Client: The target is the chromosomal replication initiator DnaA C-terminal domain-containing protein.

Its sequence is: MSVMEELKAELLHMMQAIQYKPTPPTPEDEIIQGVCNALEVDYESLASKNRSDENVEARFIIFKLLREHTDLSLKSVGALFNRDHSTVTYGVSEFCDLFEIKDKLFMRKLEKVAEELPGMAFFNPKRYIRN

The starting minibinder is: MSQNEKDLASLKEIHEENSNNLASLPQYYSDKGYRKGYSAVKRKLADIEFQIKQTEKAVAAEQ

Predicted complex (target, then binder):
């Protein structure tokens, strides 16, 4: 086989070795996949240390949604991205700050995410209005 | 057509086909084996991107 035919065969084998089971995804699967798709970011970049600031806001959004829609602990959320729980707490706080000031670029990201994940609200409406 | 030009065309075809196949799969899934396999393909495609750049330089040097 030629070098190029060997390369084709190697990639075919590697693709076949990806064991994707078509079982229903968990809520964290849906959230991580959906945010990454909507914002066109790589999960591997979000989980790595060497691309720390490129897609920081995507991580904030993922952390916020995981907190709202899953039972994952702060530690478990952090572990999905090779970070500790304090990083998750910080990211949720940054999400809220950006949302409150209505940062234009950030709100555009939220619109894209909401289109991809229409059942995933970012906030529970305030309850103090009932006071 | 030089061998470098033939290799470049083949590398680009292989890269495009497998990039499209990978794009049909979710970037994330909870199974760790899945994530390792996905990452291995991404890494191999990055190696091919480097090979494409080197082959482009070789083709340019033939001009």
């Amino acid at each position: 086989m030629s070098v190029m035919e060997e390369l084709k065969a190697e990639l075919l084998h590697m693709m076949q070795a990806i064991q994707y089971k078509p079982t229903p995804p968990t809520p964290e699967d849906e959230i991580i996949q959906g945010v990454c798709n909507a914002l066109e970011v790589d999960y591997e970049s979000l989980a790595s240390k060497n691309r720390s600031d490129e897609n920081v806001e995507a991580r904030f959004i993922i952390f916020k949604l995981l907190r709202e829609h899953t039972d994952l602990s702060l530690k478990s959320v952090g572990a999905l991205f090779n970070r500790d729980h304090s990083t998750v707490t910080y990211g949720v706080s940054e999400f809220c700050d950006l949302f409150e000031i209505k940062d234009k670029l950030f709100m555009r990201k939220l619109e894209k995410v909401a289109e991809e994940l229409p059942g995933m609200a970012f906030f529970n409406p305030k309850r103090y209005i009932r006071n | 057509m030089s061998q470098n030009e033939k290799d470049l065309a083949s590398l680009k075809e292989i890269h495009e086909e497998n990039s499209n196949n990978l794009a049909s799969l979710p970037q994330y899934y909870s199974d760790k084996g899945y994530r390792k396999g996905y990452s291995a393909v991404k890494r191999k495609l990055a190696d091919i991107e480097f090979q494409i750049k080197q082959t482009e330089k070789a083709v340019a040097a033939e001009q």

Consultant: Every structure and binding effect discussed here is a computed prediction, with nothing measured.

Client: What does A40V+I48V, in the binder's second helix, do?

Consultant: It is predicted to diminish binding greatly. In the starting design, binder A40 grazes target M14 and binder I48 rests against target L7. The variant has no reliable placement, so crowding at position 40 and lost reach at 48 are both possible.

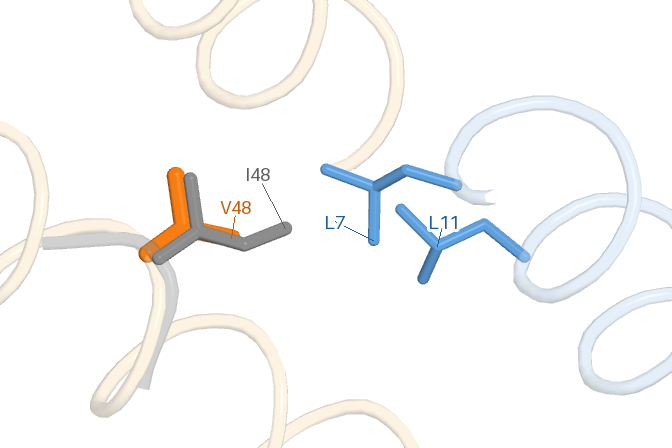
I48V is overlaid on the earlier pose near target L7 and L11, with the old side chain gray, the new one orange and target residues blue. The close-ups each come from a single predicted structure, whose polar contacts are dashed; some don't hold up in repeat predictions, and the text doesn't count them.

Client: And R35F+V41N, in the same helix?

Consultant: That variant is far less likely to bind, by the model. Binder R35 originally lies against target Y43, and binder V41 among target M14, M15 and I18. Polar asparagine probably suits that greasy patch poorly, but no clear pose emerges and either substitution could be responsible.

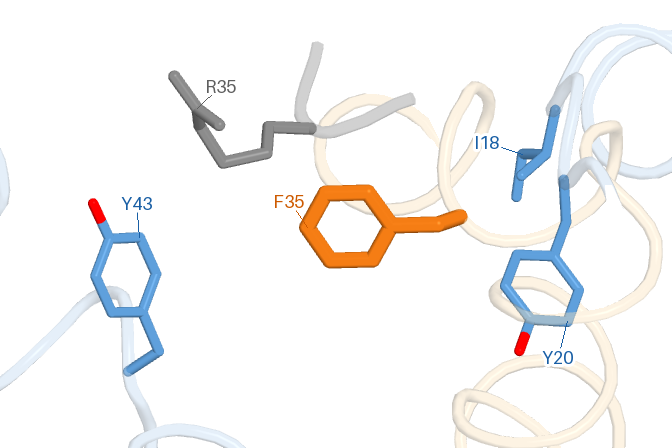
R35F is overlaid on the earlier pose beside target I18, Y20 and Y43.

Client: What about Y29H, in the loop between the binder's helices?

Consultant: It is predicted to boost binding, and this variant becomes the parent sequence, on which further substitutions are made. Tyrosine hydrogen-bonds to target T23 and the backbone of target K21, whereas the smaller histidine only brushes target Y20, T23, D29 and Q33. These contacts don't explain the gain.

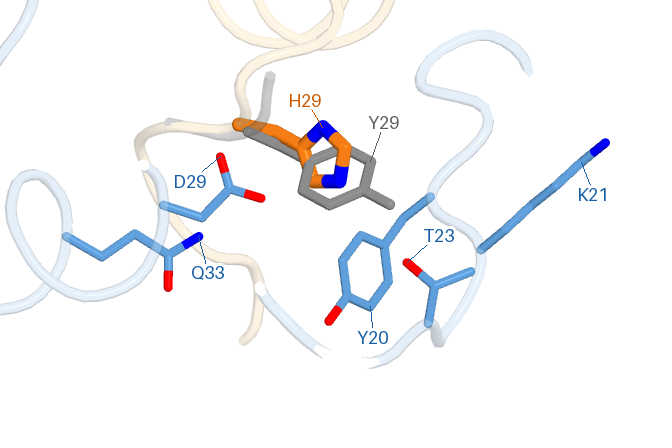
Y29H is shown with target Y20, K21, T23, D29 and Q33.

Client: How does Y28T, next door, fare?

Consultant: Predicted binding drops sharply. Binder Y28 lies against target E28, D29, I32 and Y43, and hydrogen-bonds to target E28 and, through its backbone, Q33. Threonine touches target I32, Q33 and Y43 but loses both bonds. It is probably too small to fill the ring's space.

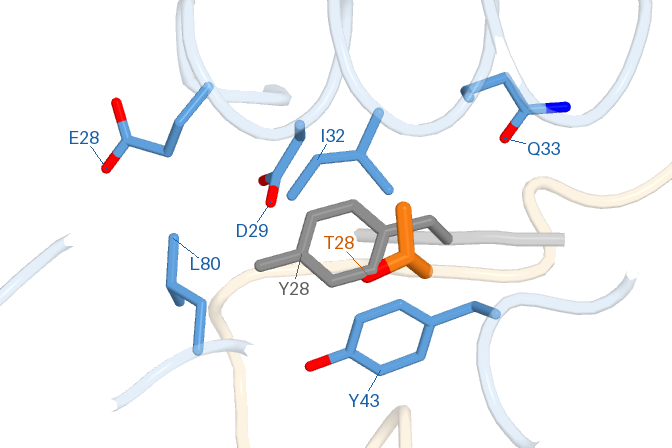
Y28T is shown among target E28, D29, I32, Q33 and Y43.

Client: What happens with I14M+R35V, one in each helix?

Consultant: Binding becomes much less likely, by the model. In the parent sequence, binder I14 meets target L7 and K8, and binder R35 meets target Y43. Both side chains change shape, but without a dependable pose I can't describe their new contacts.

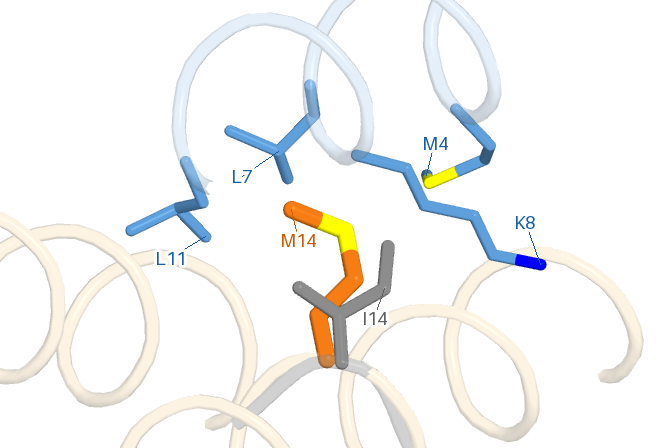
I14M is overlaid on the earlier pose near target M4, L7, K8 and L11.

Client: And R35V alone?

Consultant: It too is predicted to diminish binding greatly, so the previous loss needn't involve I14M. The binder has no settled position. Arginine's long side chain can lie along the ring of target Y43, and a short valine may not replace that support in this sequence.

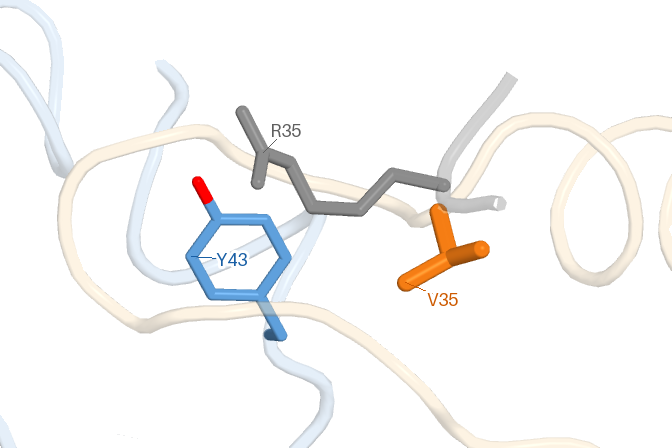
R35V is overlaid on the earlier pose beside target Y43.

Client: What about R35V+G37S, both in the second helix?

Consultant: This variant is more likely to bind, by the model, and becomes the parent sequence, keeping Y29H. Binder V35 retains the contact with target Y43. Where glycine hardly reaches target I18, binder S37 fits against target A17 and I18. In the loop, binder L25 gains target Q19, binder Q27 gains target D42, and binder D31 bonds to the backbone of target T23, though binder Y28 loses its bond to target E28.

Since R35V alone fares badly, G37S makes the difference here, perhaps by filling a gap or steadying the helix. Whether it helps without valine is unknown.

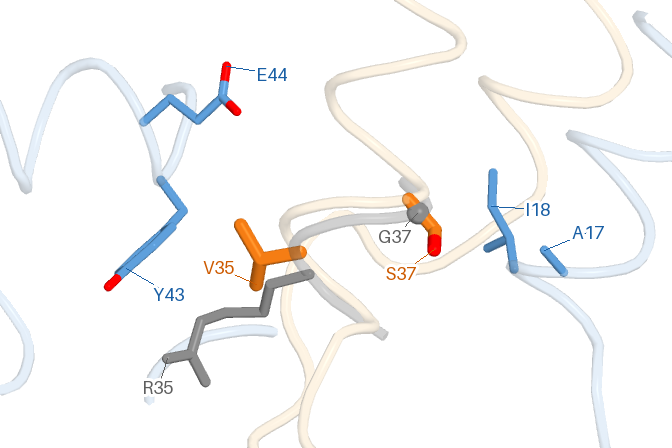
R35V+G37S is shown with target A17, I18, Y43 and E44.

Client: What does Y28M do in the loop?

Consultant: It is expected to diminish binding severely. Binder Y28 sits against target D29, I32 and Y43, while the methionine variant cannot be placed with confidence. That suggests a flexible hydrophobic chain is no substitute for the broad, rigid ring.

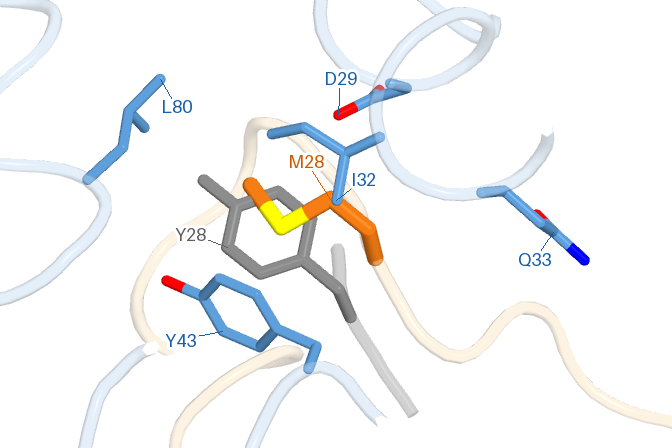
Y28M is shown among target D29, I32, Q33, Y43 and L80.

Client: And H29N, one residue along?

Consultant: The model makes it less likely to bind. In the current parent sequence, binder H29 rests on target P22 and hydrogen-bonds to the backbone of target T23. Asparagine merely skims target D29, and binder D31 loses its bonds to target T23. Histidine may therefore help position this stretch of loop.

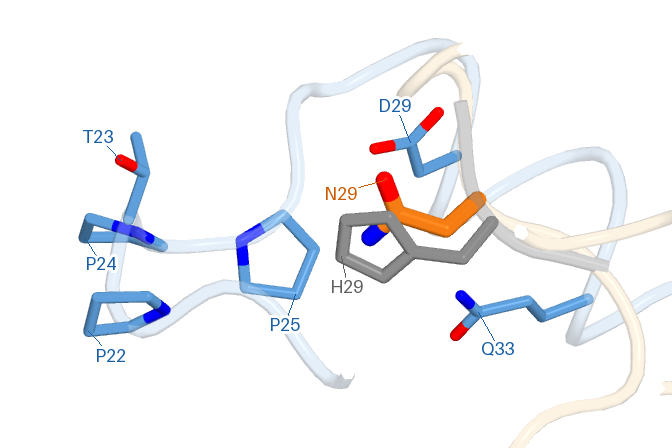
H29N is shown near target P22, T23, P24, P25 and D29.

Client: How about S30T+S39R, in the loop and second helix?

Consultant: A large fall in binding is predicted. Binder T30 keeps serine's hydrogen bonds to target D29, and binder R39 replaces a hydrogen bond to target E44 with a salt bridge. Binder D31 gains a salt bridge to target K21 but loses its bonds to target T23. The new charge pairs may not make up for a disturbed loop, though neither substitution is isolated.

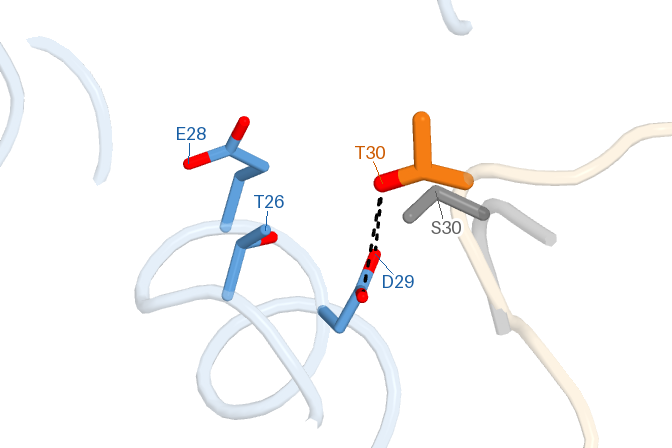
S30T is shown beside target T26, E28 and D29.

Client: What comes of L11K+Y28L, in the first helix and loop?

Consultant: The pair is far less likely to bind, by the model, and yields no trustworthy pose. Lysine puts a charge where binder L11 touches the nonpolar target M4, and leucine removes the binder's ring beside target I32 and Y43. Either could hurt.

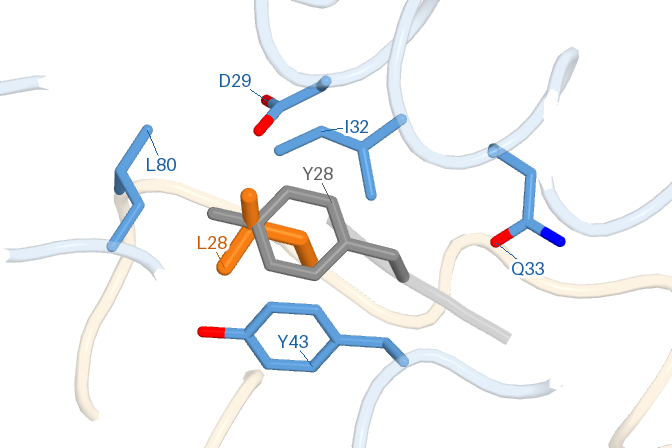
Y28L is shown with target D29, I32, Q33, Y43 and L80.

Client: And Y28N+D31L, both in the loop?

Consultant: Together they are predicted to diminish binding greatly, leaving the pose uncertain. Asparagine lacks the broad surface of binder Y28, and leucine's side chain cannot hydrogen-bond to target T23 as binder D31 does. Their shares of the loss can't be separated.

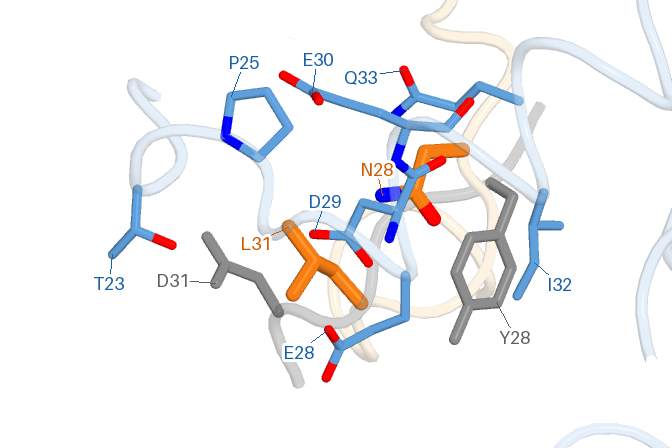
Y28N+D31L is overlaid on the earlier pose near target T23, D29, I32 and Q33.

Client: What about Y28H+S30T in that loop?

Consultant: By the model, binding is much less likely. Binder H28 keeps tyrosine's contacts with target I32, Y43 and Q33, but not D29. Binder T30 touches target E28 and retains the backbone bond to target D29, losing the side-chain bond. Binder D31 also loses its bonds to target T23, as in the other S30T variant, which hints that threonine shifts the loop without proving it.

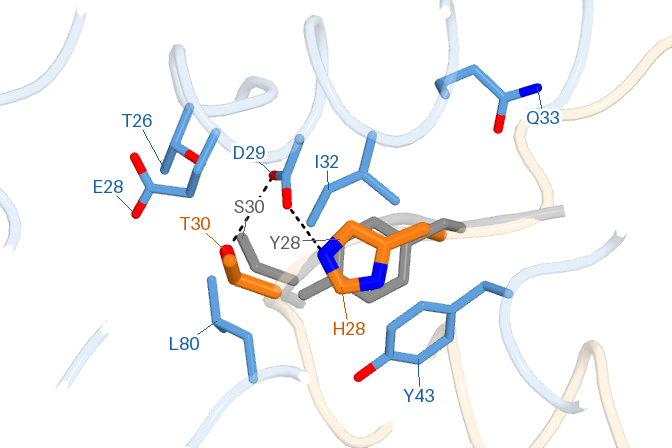
Y28H+S30T is shown among target E28, D29, I32, Q33 and Y43.

Client: How does L11A+N18H, in the first helix, turn out?

Consultant: Predicted binding is greatly diminished. Binder A11 still touches target M4, and binder H18 adds target M15 to asparagine's contact with target L11. However, binder D7, I14 and Y38 lose their contacts with target M4, L7 and I18, respectively. Shrinking one side chain while enlarging another may change how the helices sit.

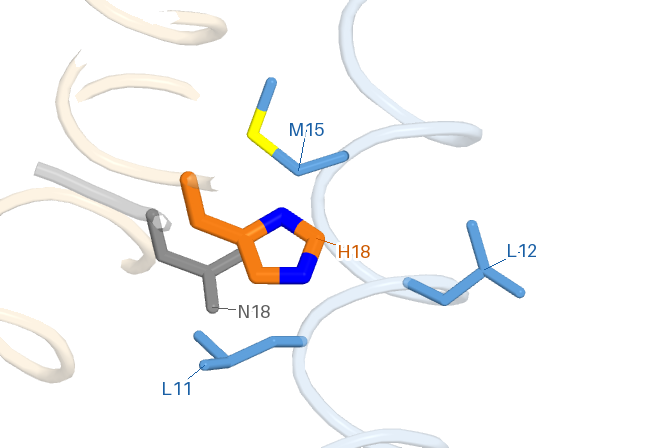
N18H is shown beside target L11, L12 and M15.

Client: And I14K+Q27N, in the first helix and loop?

Consultant: This variant is far less likely to bind, by the model, and has no convincing placement. Lysine brings a charge to where binder I14 meets target L7 and the positively charged K8. Asparagine may be too short for the bonds that binder Q27 makes to the backbone of target V41 and Y43. Either could contribute.

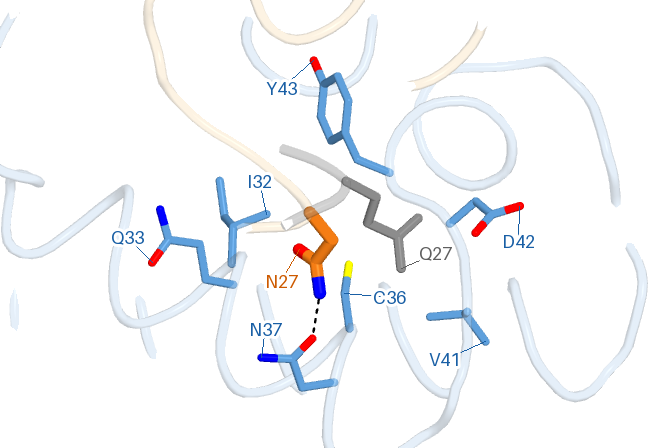
Q27N is shown near target Q33, C36, V41, D42 and Y43.

Client: What does H29Y, returning to the starting loop residue, do?

Consultant: It is predicted to diminish binding sharply. Histidine fits against target P22 and T23, whereas tyrosine now gives no reliable pose. Because tyrosine does make hydrogen bonds in the starting design, its fit seems to depend on the surrounding binder sequence.

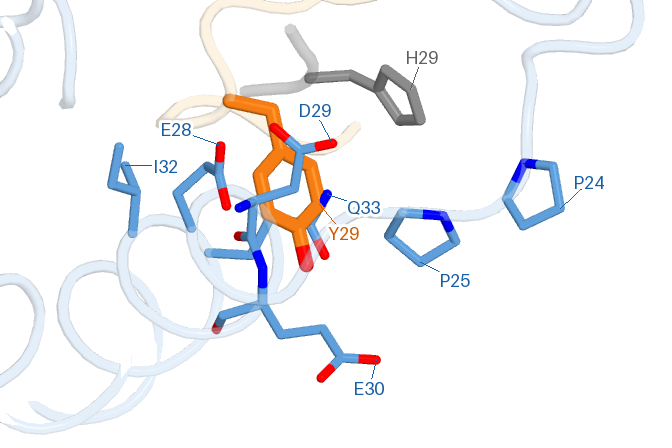
H29Y is overlaid on the earlier pose near target P24, P25, D29 and Q33.

Client: How about D31Y+K42N, in the loop and second helix?

Consultant: The model rates it much less likely to bind. Binder Y31 leans on target K21, giving up aspartate's contact with target P22 and bonds to target T23. Binder N42 loses lysine's salt bridge to target D42 and scarcely reaches target E44. Both polar losses plausibly matter.

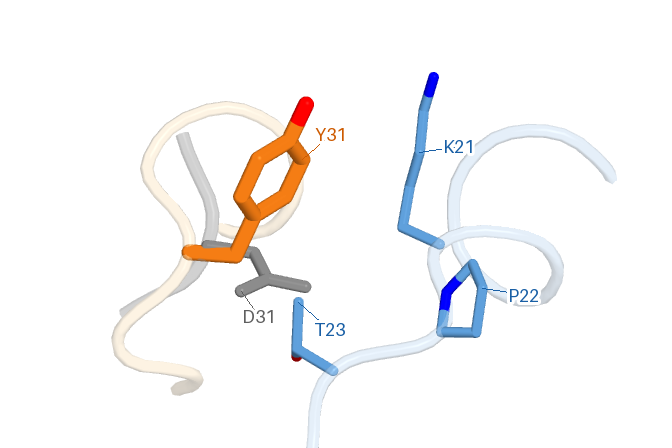
D31Y is shown with target K21, P22 and T23.

Client: And K44R, in the second helix?

Consultant: Binding is predicted to diminish greatly. Binder K44 lies along target L11 and M14 and forms a salt bridge with target E10. Arginine keeps the charge, so its bulkier tip may be the difficulty, though there is no firm pose to confirm that.

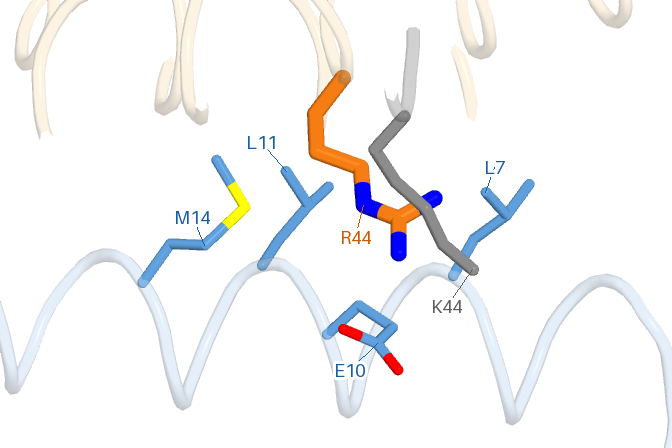
K44R is overlaid on the earlier pose beside target L7, E10, L11 and M14.

Client: What happens with Y34A+S39K, in that same helix?

Consultant: It is far less likely to bind, by the model, and its placement is unresolved. Alanine removes the ring that binder Y34 sets against target I18. Lysine could in principle pair with target E44, the hydrogen-bond partner of binder S39, but is much longer than serine. Neither effect is isolated.

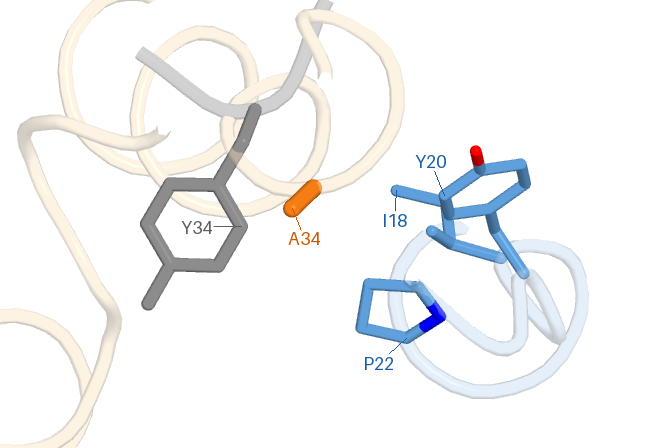
Y34A is overlaid on the earlier site with target I18, Y20 and P22.

Client: Which design comes out best overall?

Consultant: The one carrying Y29H+R35V+G37S, which by the model is far more likely to bind than the starting design and has a confidently predicted interface.

Its sequence is: MSQNEKDLASLKEIHEENSNNLASLPQYHSDKGYVKSYSAVKRKLADIEFQIKQTEKAVAAEQ

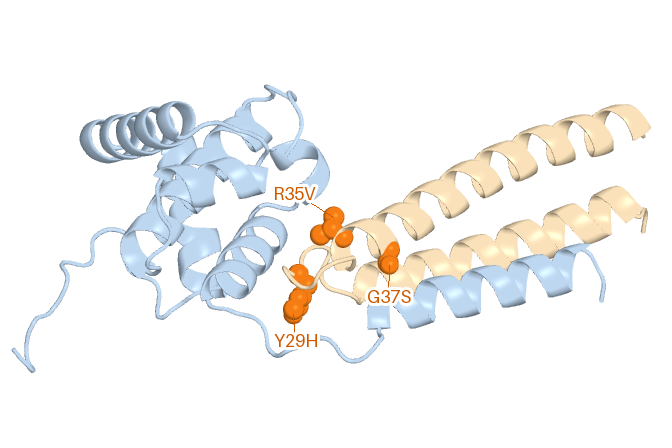
The whole final complex is shown with the target pale blue, the binder pale orange and side chains that differ from the start as orange spheres.

Client: So what does this target want from a binder?

Consultant: The predictions favor nonpolar side chains along the target helix running through M4, L7, L11, M14, M15 and I18. Binder L11, I14, V41 and I48 supply them, joined by the rings of Y34 and Y38. A small serine at binder position 37 fits beside target A17 and I18, and valine at 35 is favored only in its company.

In the binder's loop, they favor tyrosine at 28 against target I32 and Y43, with histidine at 29 and aspartate at 31 engaging target P22 and T23. Binder Q27 bonds to the target backbone and binder S30 to target D29. Binder S39, K42 and K44 meet the target's acidic E44, D42 and E10, respectively.

The clearest things to avoid, by the model, are replacing binder Y28, exchanging H29 for asparagine or tyrosine, and putting arginine at 44. Lysine at 11 or 14, asparagine at 41, threonine at 30 and long basic residues at 39 also look unfavorable, although that evidence comes only from paired substitutions.